# Reading a Nanobody Interface on a HesB Family Protein

The target is a HesB family protein from Cytophagales.

Target sequence: MKLPLTVTSEALEATRQIIASKQIPKKYGLRIGIRGKGCAGSQQFLLGFDTATEQDHEYTLEGLPVYIDKAHLMYVIGLELAYETDDEGNQGFTFNNPKG

Starting nanobody, numbered sequentially along the chain: QVQLVESGGGLVQAGGSLRLSCAASGFTFSVWRMEWYRQAPGKEREGVAEISPDGHGTRYADSVKGRFTISRDNAKNTVYLQMNSLKPEDTAVYYCNVQEGNGKGPDIDYWGQGTQVTVSA

Predicted complex (target, then binder):
Amino acid sequence: MKLPLTVTSEALEATRQIIASKQIPKKYGLRIGIRGKGCAGSQQFLLGFDTATEQDHEYTLEGLPVYIDKAHLMYVIGLELAYETDDEGNQGFTFNNPKG
Amino acid sequence: QVQLVESGGGLVQAGGSLRLSCAASGFTFSVWRMEWYRQAPGKEREGVAEISPDGHGTRYADSVKGRFTISRDNAKNTVYLQMNSLKPEDTAVYYCNVQEGNGKGPDIDYWGQGTQVTVSA
Repeated sequence: MKLPLTVTSEALEATRQIIASKQIPKKYGLRIGIRGKGCAGSQQFLLGFDTATEQDHEYTLEGLPVYIDKAHLMYVIGLELAYETDDEGNQGFTFNNPKG
Repeated sequence: QVQLVESGGGLVQAGGSLRLSCAASGFTFSVWRMEWYRQAPGKEREGVAEISPDGHGTRYADSVKGRFTISRDNAKNTVYLQMNSLKPEDTAVYYCNVQEGNGKGPDIDYWGQGTQVTVSA
């Protein structure tokens, strides 16, 4: 299936570097979605390493497995996962909305 | 190698108890908050319990307060979930989780493979 959001080249490379440095097992892929209700009840975008479940749409991005829970798809469609540097030189992932 | 391995799930009758364990490796366990989540069929994954790095701060979902207890043993890199007075609605796959970050961007979640808990009426 075609990935429903954009992952920039920088974000993909940063993901591969984490996989290598943390030695993430090959059965794991990148989970993109919404953090479910935590004990505090707040929701945020989720980026993590996880195995697939039956609730997931499964994608492959240049050899990287990507998992998105079917219930999360509508929240992430059309977004951009980027890897950016802030004004202080710190680097990290960002979810951007190109339309707004 | 970052790993989280849950164990202790199984089939239990309503009113029964189970104790889940999550063995962690590949990161500095004692400095991070640890969490348990669960996912019932057809439902989103939801938070169940969380515990501070030193083990003294805990928080629970309303649906499990008074029945479930989270604890940790930093010497063994293990977090536990004691589940008492189990109900059929507690049936789910239970996942151990850590959110590891360094202050820039979203924290990165690392999930275990989960352990099935089935509570029969």

Every structure and every binding outcome here is computed; none has been measured in an experiment.

## CDR3, from Gln99 to Tyr110

The starting nanobody is the first baseline. Its Glu100, in CDR3, forms a salt bridge with the target's Lys22, on a helix, while Asp107 only grazes the target's Leu47. What happens with two edits together, glutamate 100 to arginine and aspartate 107 to glutamate?

Prediction: this variant ranks far worse, and the baseline stands. Neither new side chain is placed with confidence, so no new contacts can be read. A likely factor is charge: arginine and Lys22 are both positive, so the salt bridge cannot survive. The edit at 107 is not separated from it.

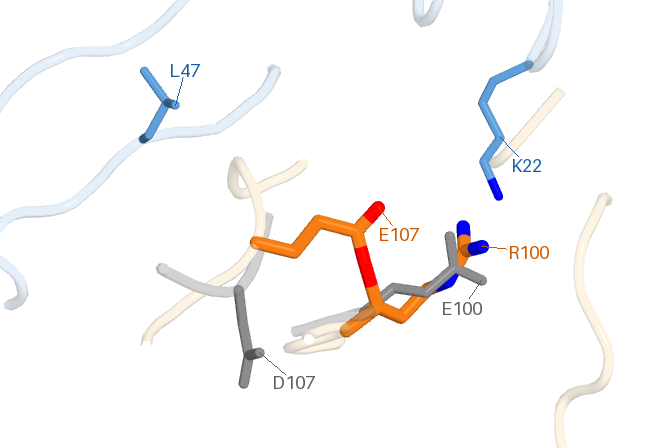
Glutamate 100 to arginine and aspartate 107 to glutamate, laid onto the baseline's pose near target Lys22 and Leu47, with old side chains gray, new ones orange and target residues blue. Throughout, dashed lines are the polar contacts of just the one model drawn; only those that persist from model to model count as bonds in the text.

Further along CDR3, Asp109 pairs with the target's Arg35, and its backbone bonds to the strand at Leu47 and Phe49. Next to it, Tyr110 rests against Ile24 and Phe49. Can the loop take aspartate 109 to tyrosine together with tyrosine 110 to methionine?

Prediction: computed binding goes far down, and the baseline is kept. The model finds no dependable placement for either residue. Tyrosine has no negative charge to offer Arg35, which probably matters, though the pair of edits cannot be untangled.

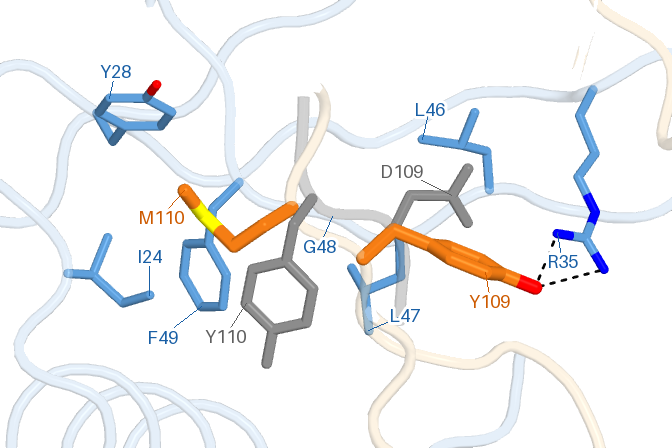
Aspartate 109 to tyrosine and tyrosine 110 to methionine, with target residues including Ile24, Arg35, Leu46, Leu47 and Phe49.

At the start of this stretch, Gln99 lies against the target's Arg35. Would a large aromatic do better there, with the single edit glutamine 99 to tryptophan?

Prediction: the edit is expected to reduce affinity sharply, so the baseline does not change. The contact with Arg35 can no longer be read with confidence. Tryptophan is much bulkier than glutamine, and crowding is a possible reason.

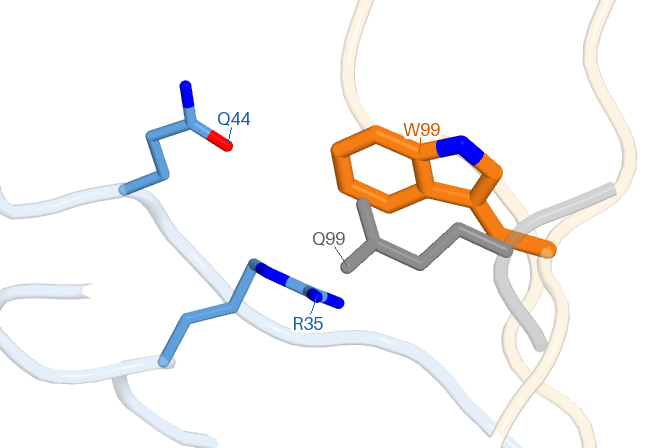
Glutamine 99 to tryptophan, with target Arg35 and Gln44.

## Positions 107 and 108

Asp107 returns, this time alone. It has only a marginal contact with the target's Leu47. What does aspartate 107 to serine do?

Prediction: neutral. The variant ranks about the same, and the baseline is not replaced. Ser107 has the same marginal contact with Leu47, so losing the negative charge seems to cost little and gain little.

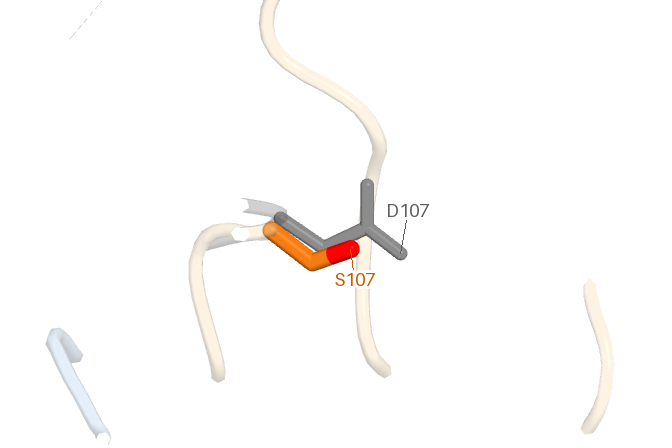
Aspartate 107 to serine, with no target residue close enough to be drawn.

The neighbor, Ile108, is busier: it sits against the target's Leu47, Phe49 and Phe93, all on strands. Is isoleucine 108 to tyrosine a reasonable swap, given those aromatic partners?

Prediction: strongly deleterious, and the baseline stays. Tyr108 has no trustworthy placement. Tyrosine is larger than isoleucine and carries a polar hydroxyl, so it may simply not fit this greasy site.

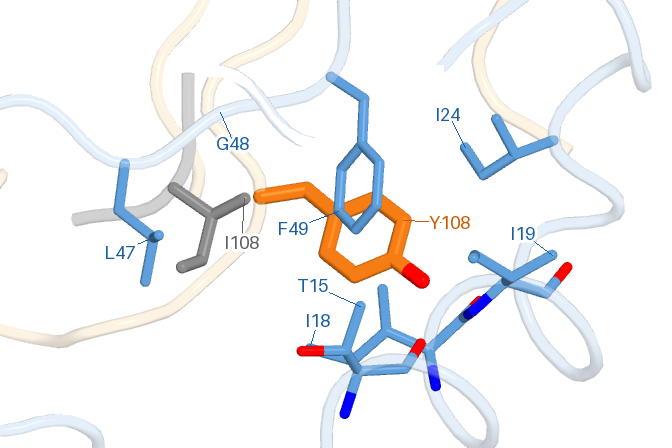
Isoleucine 108 to tyrosine, laid onto the baseline's pose near target Ile18, Ile24, Leu47 and Phe49.

Back at 107, what about aspartate 107 to proline?

Prediction: the edit is beneficial. The variant ranks better and becomes the new baseline. Yet Pro107 makes only slight contact, with Leu47 as before and now also with Arg35. That is too small a change to explain the gain.

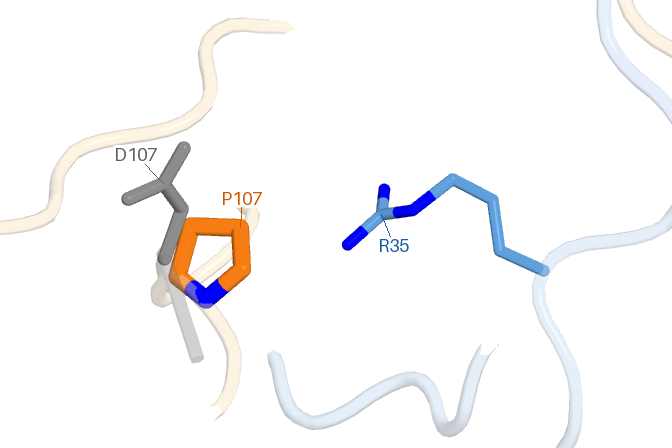
Aspartate 107 to proline, with target Arg35.

With proline now at 107, does the neighboring site become more forgiving? The same edit, isoleucine 108 to tyrosine, is tried on the new baseline.

Prediction: computed binding again goes far down, and the baseline holds. Ile108 was still resting on Leu47, Phe49 and Phe93, and Tyr108 again has no reliable position. The earlier inference about size and polarity fits here too.

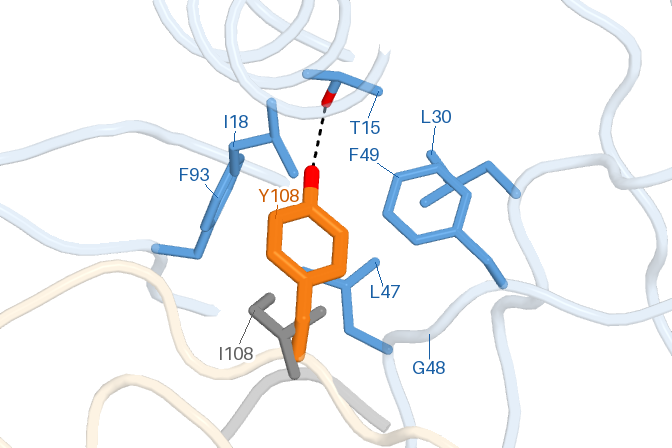
Isoleucine 108 to tyrosine on the proline 107 baseline, with target residues including Ile18, Leu47, Phe49 and Phe93.

## Lys104 and its partners

Lys104, also in CDR3, lies along two target strands, touching Glu84, Asp86, Asn90, Gln91 and Gly92. How does the design respond to lysine 104 to isoleucine with aspartate 109 to glutamate?

Prediction: the variant ranks far worse and is not carried forward. Ile104 keeps most of those neighbors, trading Gln91 for Thr94, and Glu109 keeps every listed contact of Asp109. Elsewhere, the binder's Gln99, Pro106 and Ile108 lose packing on Arg35, Phe93 and Leu47 respectively, while its Glu35 gains a salt bridge with the target's Arg35. One plausible cost is that isoleucine brings no positive charge to the acidic Glu84 and Asp86, but the edits came together.

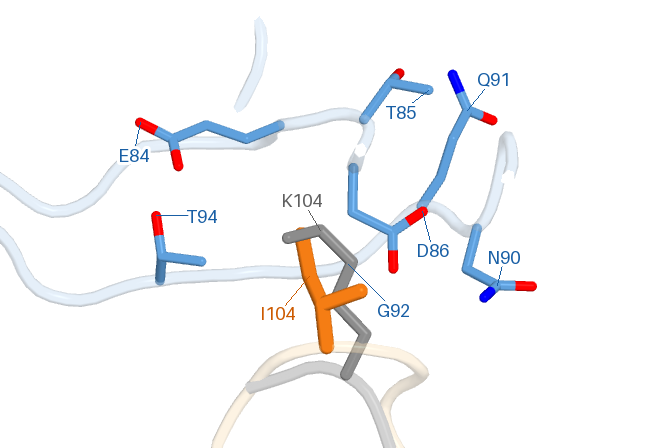
Lysine 104 to isoleucine, with target residues including Glu84, Asp86, Asn90, Gln91 and Thr94.

Suppose the positive charge is kept. What follows from lysine 104 to arginine, paired with tyrosine 110 to isoleucine?

Prediction: affinity is expected to fall a long way, and the baseline remains. Arg104 still touches Asp86, Asn90 and Gln91 but leaves Glu84 and Gly92. Tyr110 had been packing on Lys22, Ile24 and Phe49; Ile110 reaches only Ile24. A smaller side chain without an aromatic ring may cover this patch less well, though arginine could share the blame. The binder also drops hydrogen bonds to His72 and Lys27, while gaining others to Arg35 and Asp69.

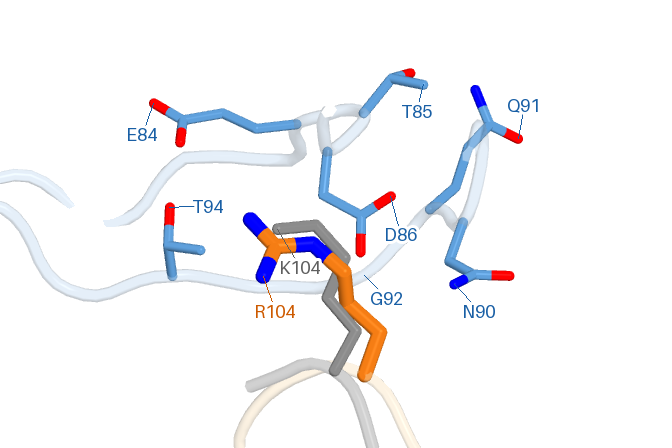
Lysine 104 to arginine, with target residues including Glu84, Asp86, Asn90 and Gln91.

## Asp109 and its surroundings

Asp109 still holds its salt bridge with the target's Arg35, and Ala49, in the framework, just meets the target's Cys39. What do alanine 49 to glycine and aspartate 109 to tryptophan do together?

Prediction: strongly deleterious, with no change of baseline. Neither new residue can be placed with confidence. Tryptophan is bulky and uncharged, so it cannot replace the salt bridge, which is a likely part of the loss.

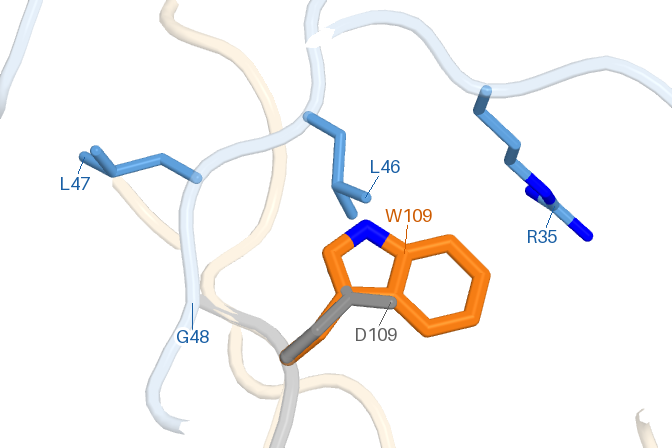
Aspartate 109 to tryptophan, with target Arg35, Leu46, Leu47 and Gly48.

Is a side chain of nearly the same size enough? This variant combines aspartate 109 to asparagine with glycine 47 to histidine, a framework position that only skims the target's Gly38.

Prediction: it ranks far worse, and the baseline stays. Both contacts become unreadable. Asparagine resembles aspartate in size but lacks its negative charge, which suggests that the charge matters to Arg35. Histidine 47 may contribute as well.

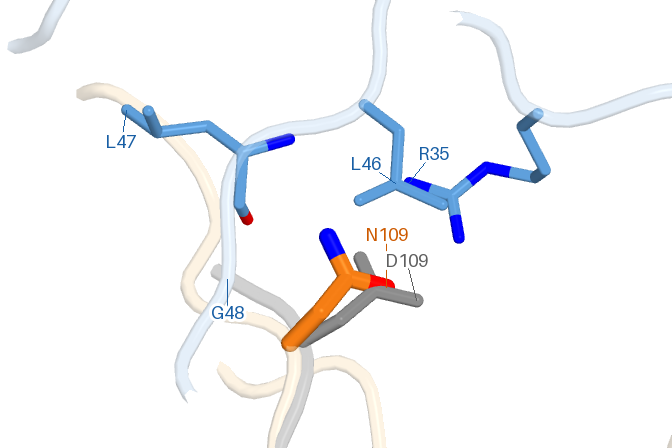
Aspartate 109 to asparagine, laid onto the baseline's pose near target Arg35, Leu46, Leu47 and Gly48.

Next come proline 107 to aspartate and aspartate 109 to histidine. Where does this pair land?

Prediction: computed binding goes far down, and the pair is dropped. Neither residue has a settled pose. The first edit alone would merely restore the starting design, which ranks below this baseline by a smaller margin, so histidine 109 probably adds to the harm. It cannot supply the negative charge that Arg35 meets in Asp109.

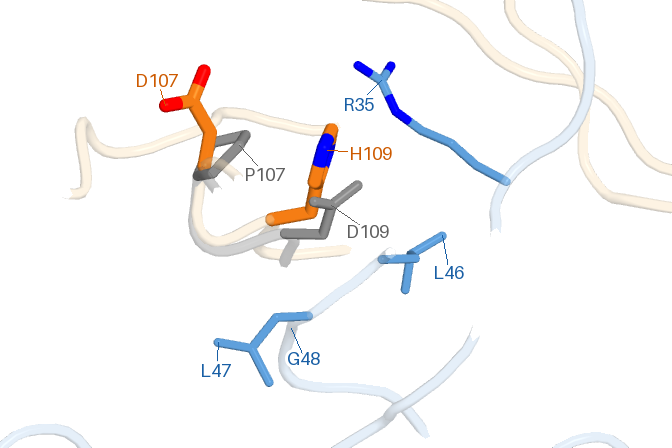
Proline 107 to aspartate and aspartate 109 to histidine, with target Arg35, Leu46, Leu47 and Gly48.

And if position 109 has no side chain to speak of? The edits are proline 107 to glutamine and aspartate 109 to glycine.

Prediction: affinity is expected to drop heavily, and the baseline is retained. The model again gives no firm placement at either position. Glycine has nothing with which to form the salt bridge to Arg35, though glutamine 107 is not cleared.

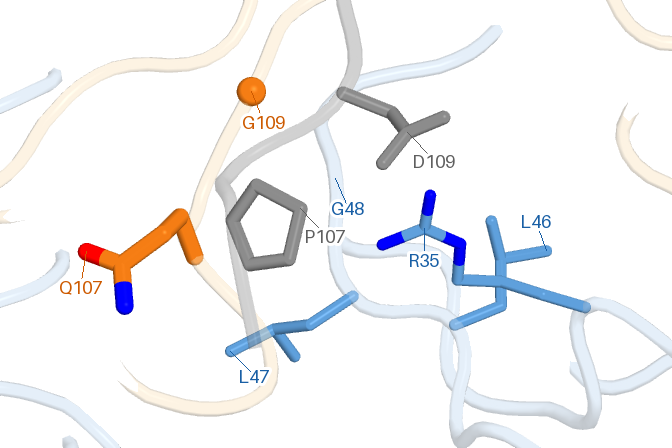
Proline 107 to glutamine and aspartate 109 to glycine, with target Arg35, Leu46, Leu47 and Gly48.

## Positions 102, 107 and 110

In the baseline, the side chain of Asn102 hydrogen-bonds to the backbone of the target's Gln91, and Tyr110 packs on Lys22, Ile24 and Phe49. What becomes of asparagine 102 to methionine with tyrosine 110 to phenylalanine?

Prediction: beneficial. The variant ranks better and is the new baseline. Met102 gives up the hydrogen bond but packs on Gly92 and Phe93; Phe110 leaves Lys22, keeps Ile24 and Phe49, and adds Pro25 and Tyr28. Nearby, Gly103 gains a backbone bond with Gln91 and Lys104 a salt bridge with Glu84, while Pro106 loses its packing on Phe93 and Phe95. Less polar side chains plausibly suit these greasy neighbors, but the credit cannot be divided between the two edits.

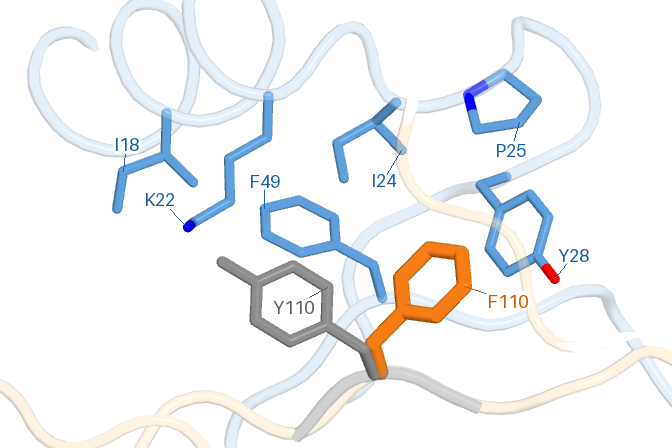
Tyrosine 110 to phenylalanine, with target residues including Lys22, Ile24, Pro25, Tyr28 and Phe49.

Pro107 touches Arg35 and Leu47 only lightly. Does it matter if proline 107 becomes lysine?

Prediction: it matters a great deal. The edit is strongly deleterious, and the baseline stays. Lys107 keeps a faint touch on Leu47 but not on Arg35. Met102 loses its packing on Gly92 and Phe93, and Gly103 its bond with Gln91, while Pro106 regains Phe93 and Phe95. Placing a positive charge near the positive Arg35 may be part of the problem.

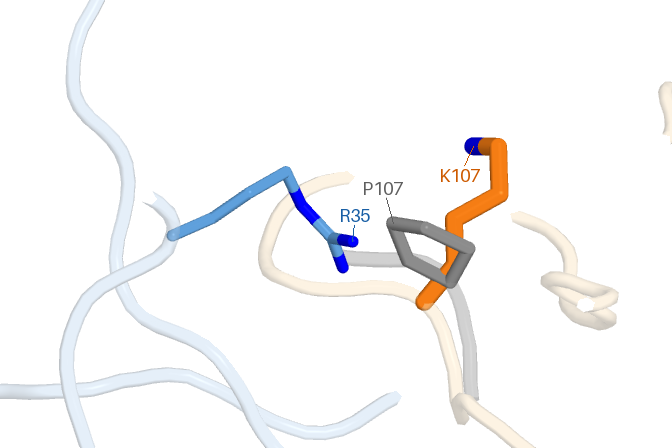
Proline 107 to lysine, with target Arg35.

Finally, how does the patch formed by Ile24, Pro25, Tyr28 and Phe49 receive phenylalanine 110 to lysine?

Prediction: the variant ranks far worse, and the baseline stands. Lys110 has no confident position. A charged, flexible chain in place of an aromatic ring is a poor match for this mostly greasy patch, which likely explains much of the loss.

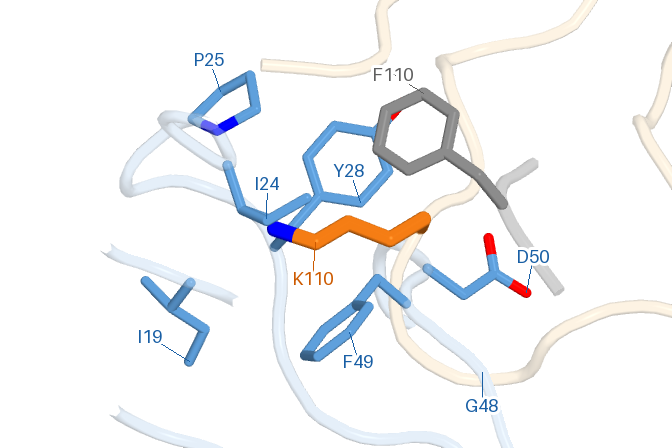
Phenylalanine 110 to lysine, laid onto the baseline's pose near target Ile24, Pro25, Tyr28 and Phe49.

## The whole interface

The best design overall carries three edits: asparagine 102 to methionine, aspartate 107 to proline and tyrosine 110 to phenylalanine. It is predicted to bind far better than the starting nanobody.

Final sequence: QVQLVESGGGLVQAGGSLRLSCAASGFTFSVWRMEWYRQAPGKEREGVAEISPDGHGTRYADSVKGRFTISRDNAKNTVYLQMNSLKPEDTAVYYCNVQEGMGKGPPIDFWGQGTQVTVSA

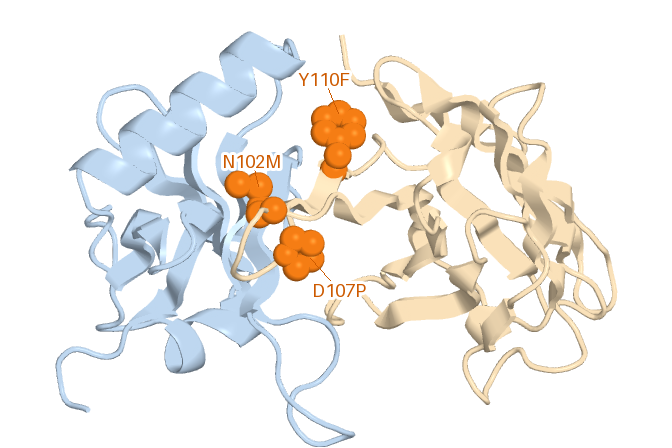
The whole final complex, with the target pale blue, the binder pale orange and the side chains that differ from the start shown as orange spheres.

## What this target wants from a binder

The predictions favor a CDR3 that matches charge at some points and grease at others. At 109 they favor aspartate, facing Arg35. All six replacements rank far worse, but each came with another edit, and glutamate kept the contacts, so charge alone is not the whole story. Glutamate at 100 suits Lys22, and lysine at 104 suits Glu84 and Asp86; the edits there were also tested only in company.

Position 108 calls for a compact, greasy side chain against Leu47, Phe49 and Phe93: isoleucine serves, and tyrosine fails alone on two baselines. Position 110 favors an aromatic, with phenylalanine in the best design and lysine clearly disfavored. Methionine at 102 appears to suit Gly92 and Phe93, though it was tested only alongside phenylalanine 110. At 107, proline is favored, serine matches aspartate and lysine is harmful, for reasons the contacts only partly show. Glutamine at 99 is better left than swapped for tryptophan.

In the framework, Arg45 pairs with Asp50, Glu44 bonds to His72, and Val2 and Trp111 make backbone bonds with the target. None of these four was varied, so their importance is inferred from contacts alone. Above all, the predictions advise against bulk at 99 and 108, and against positive charge at 107 and 110.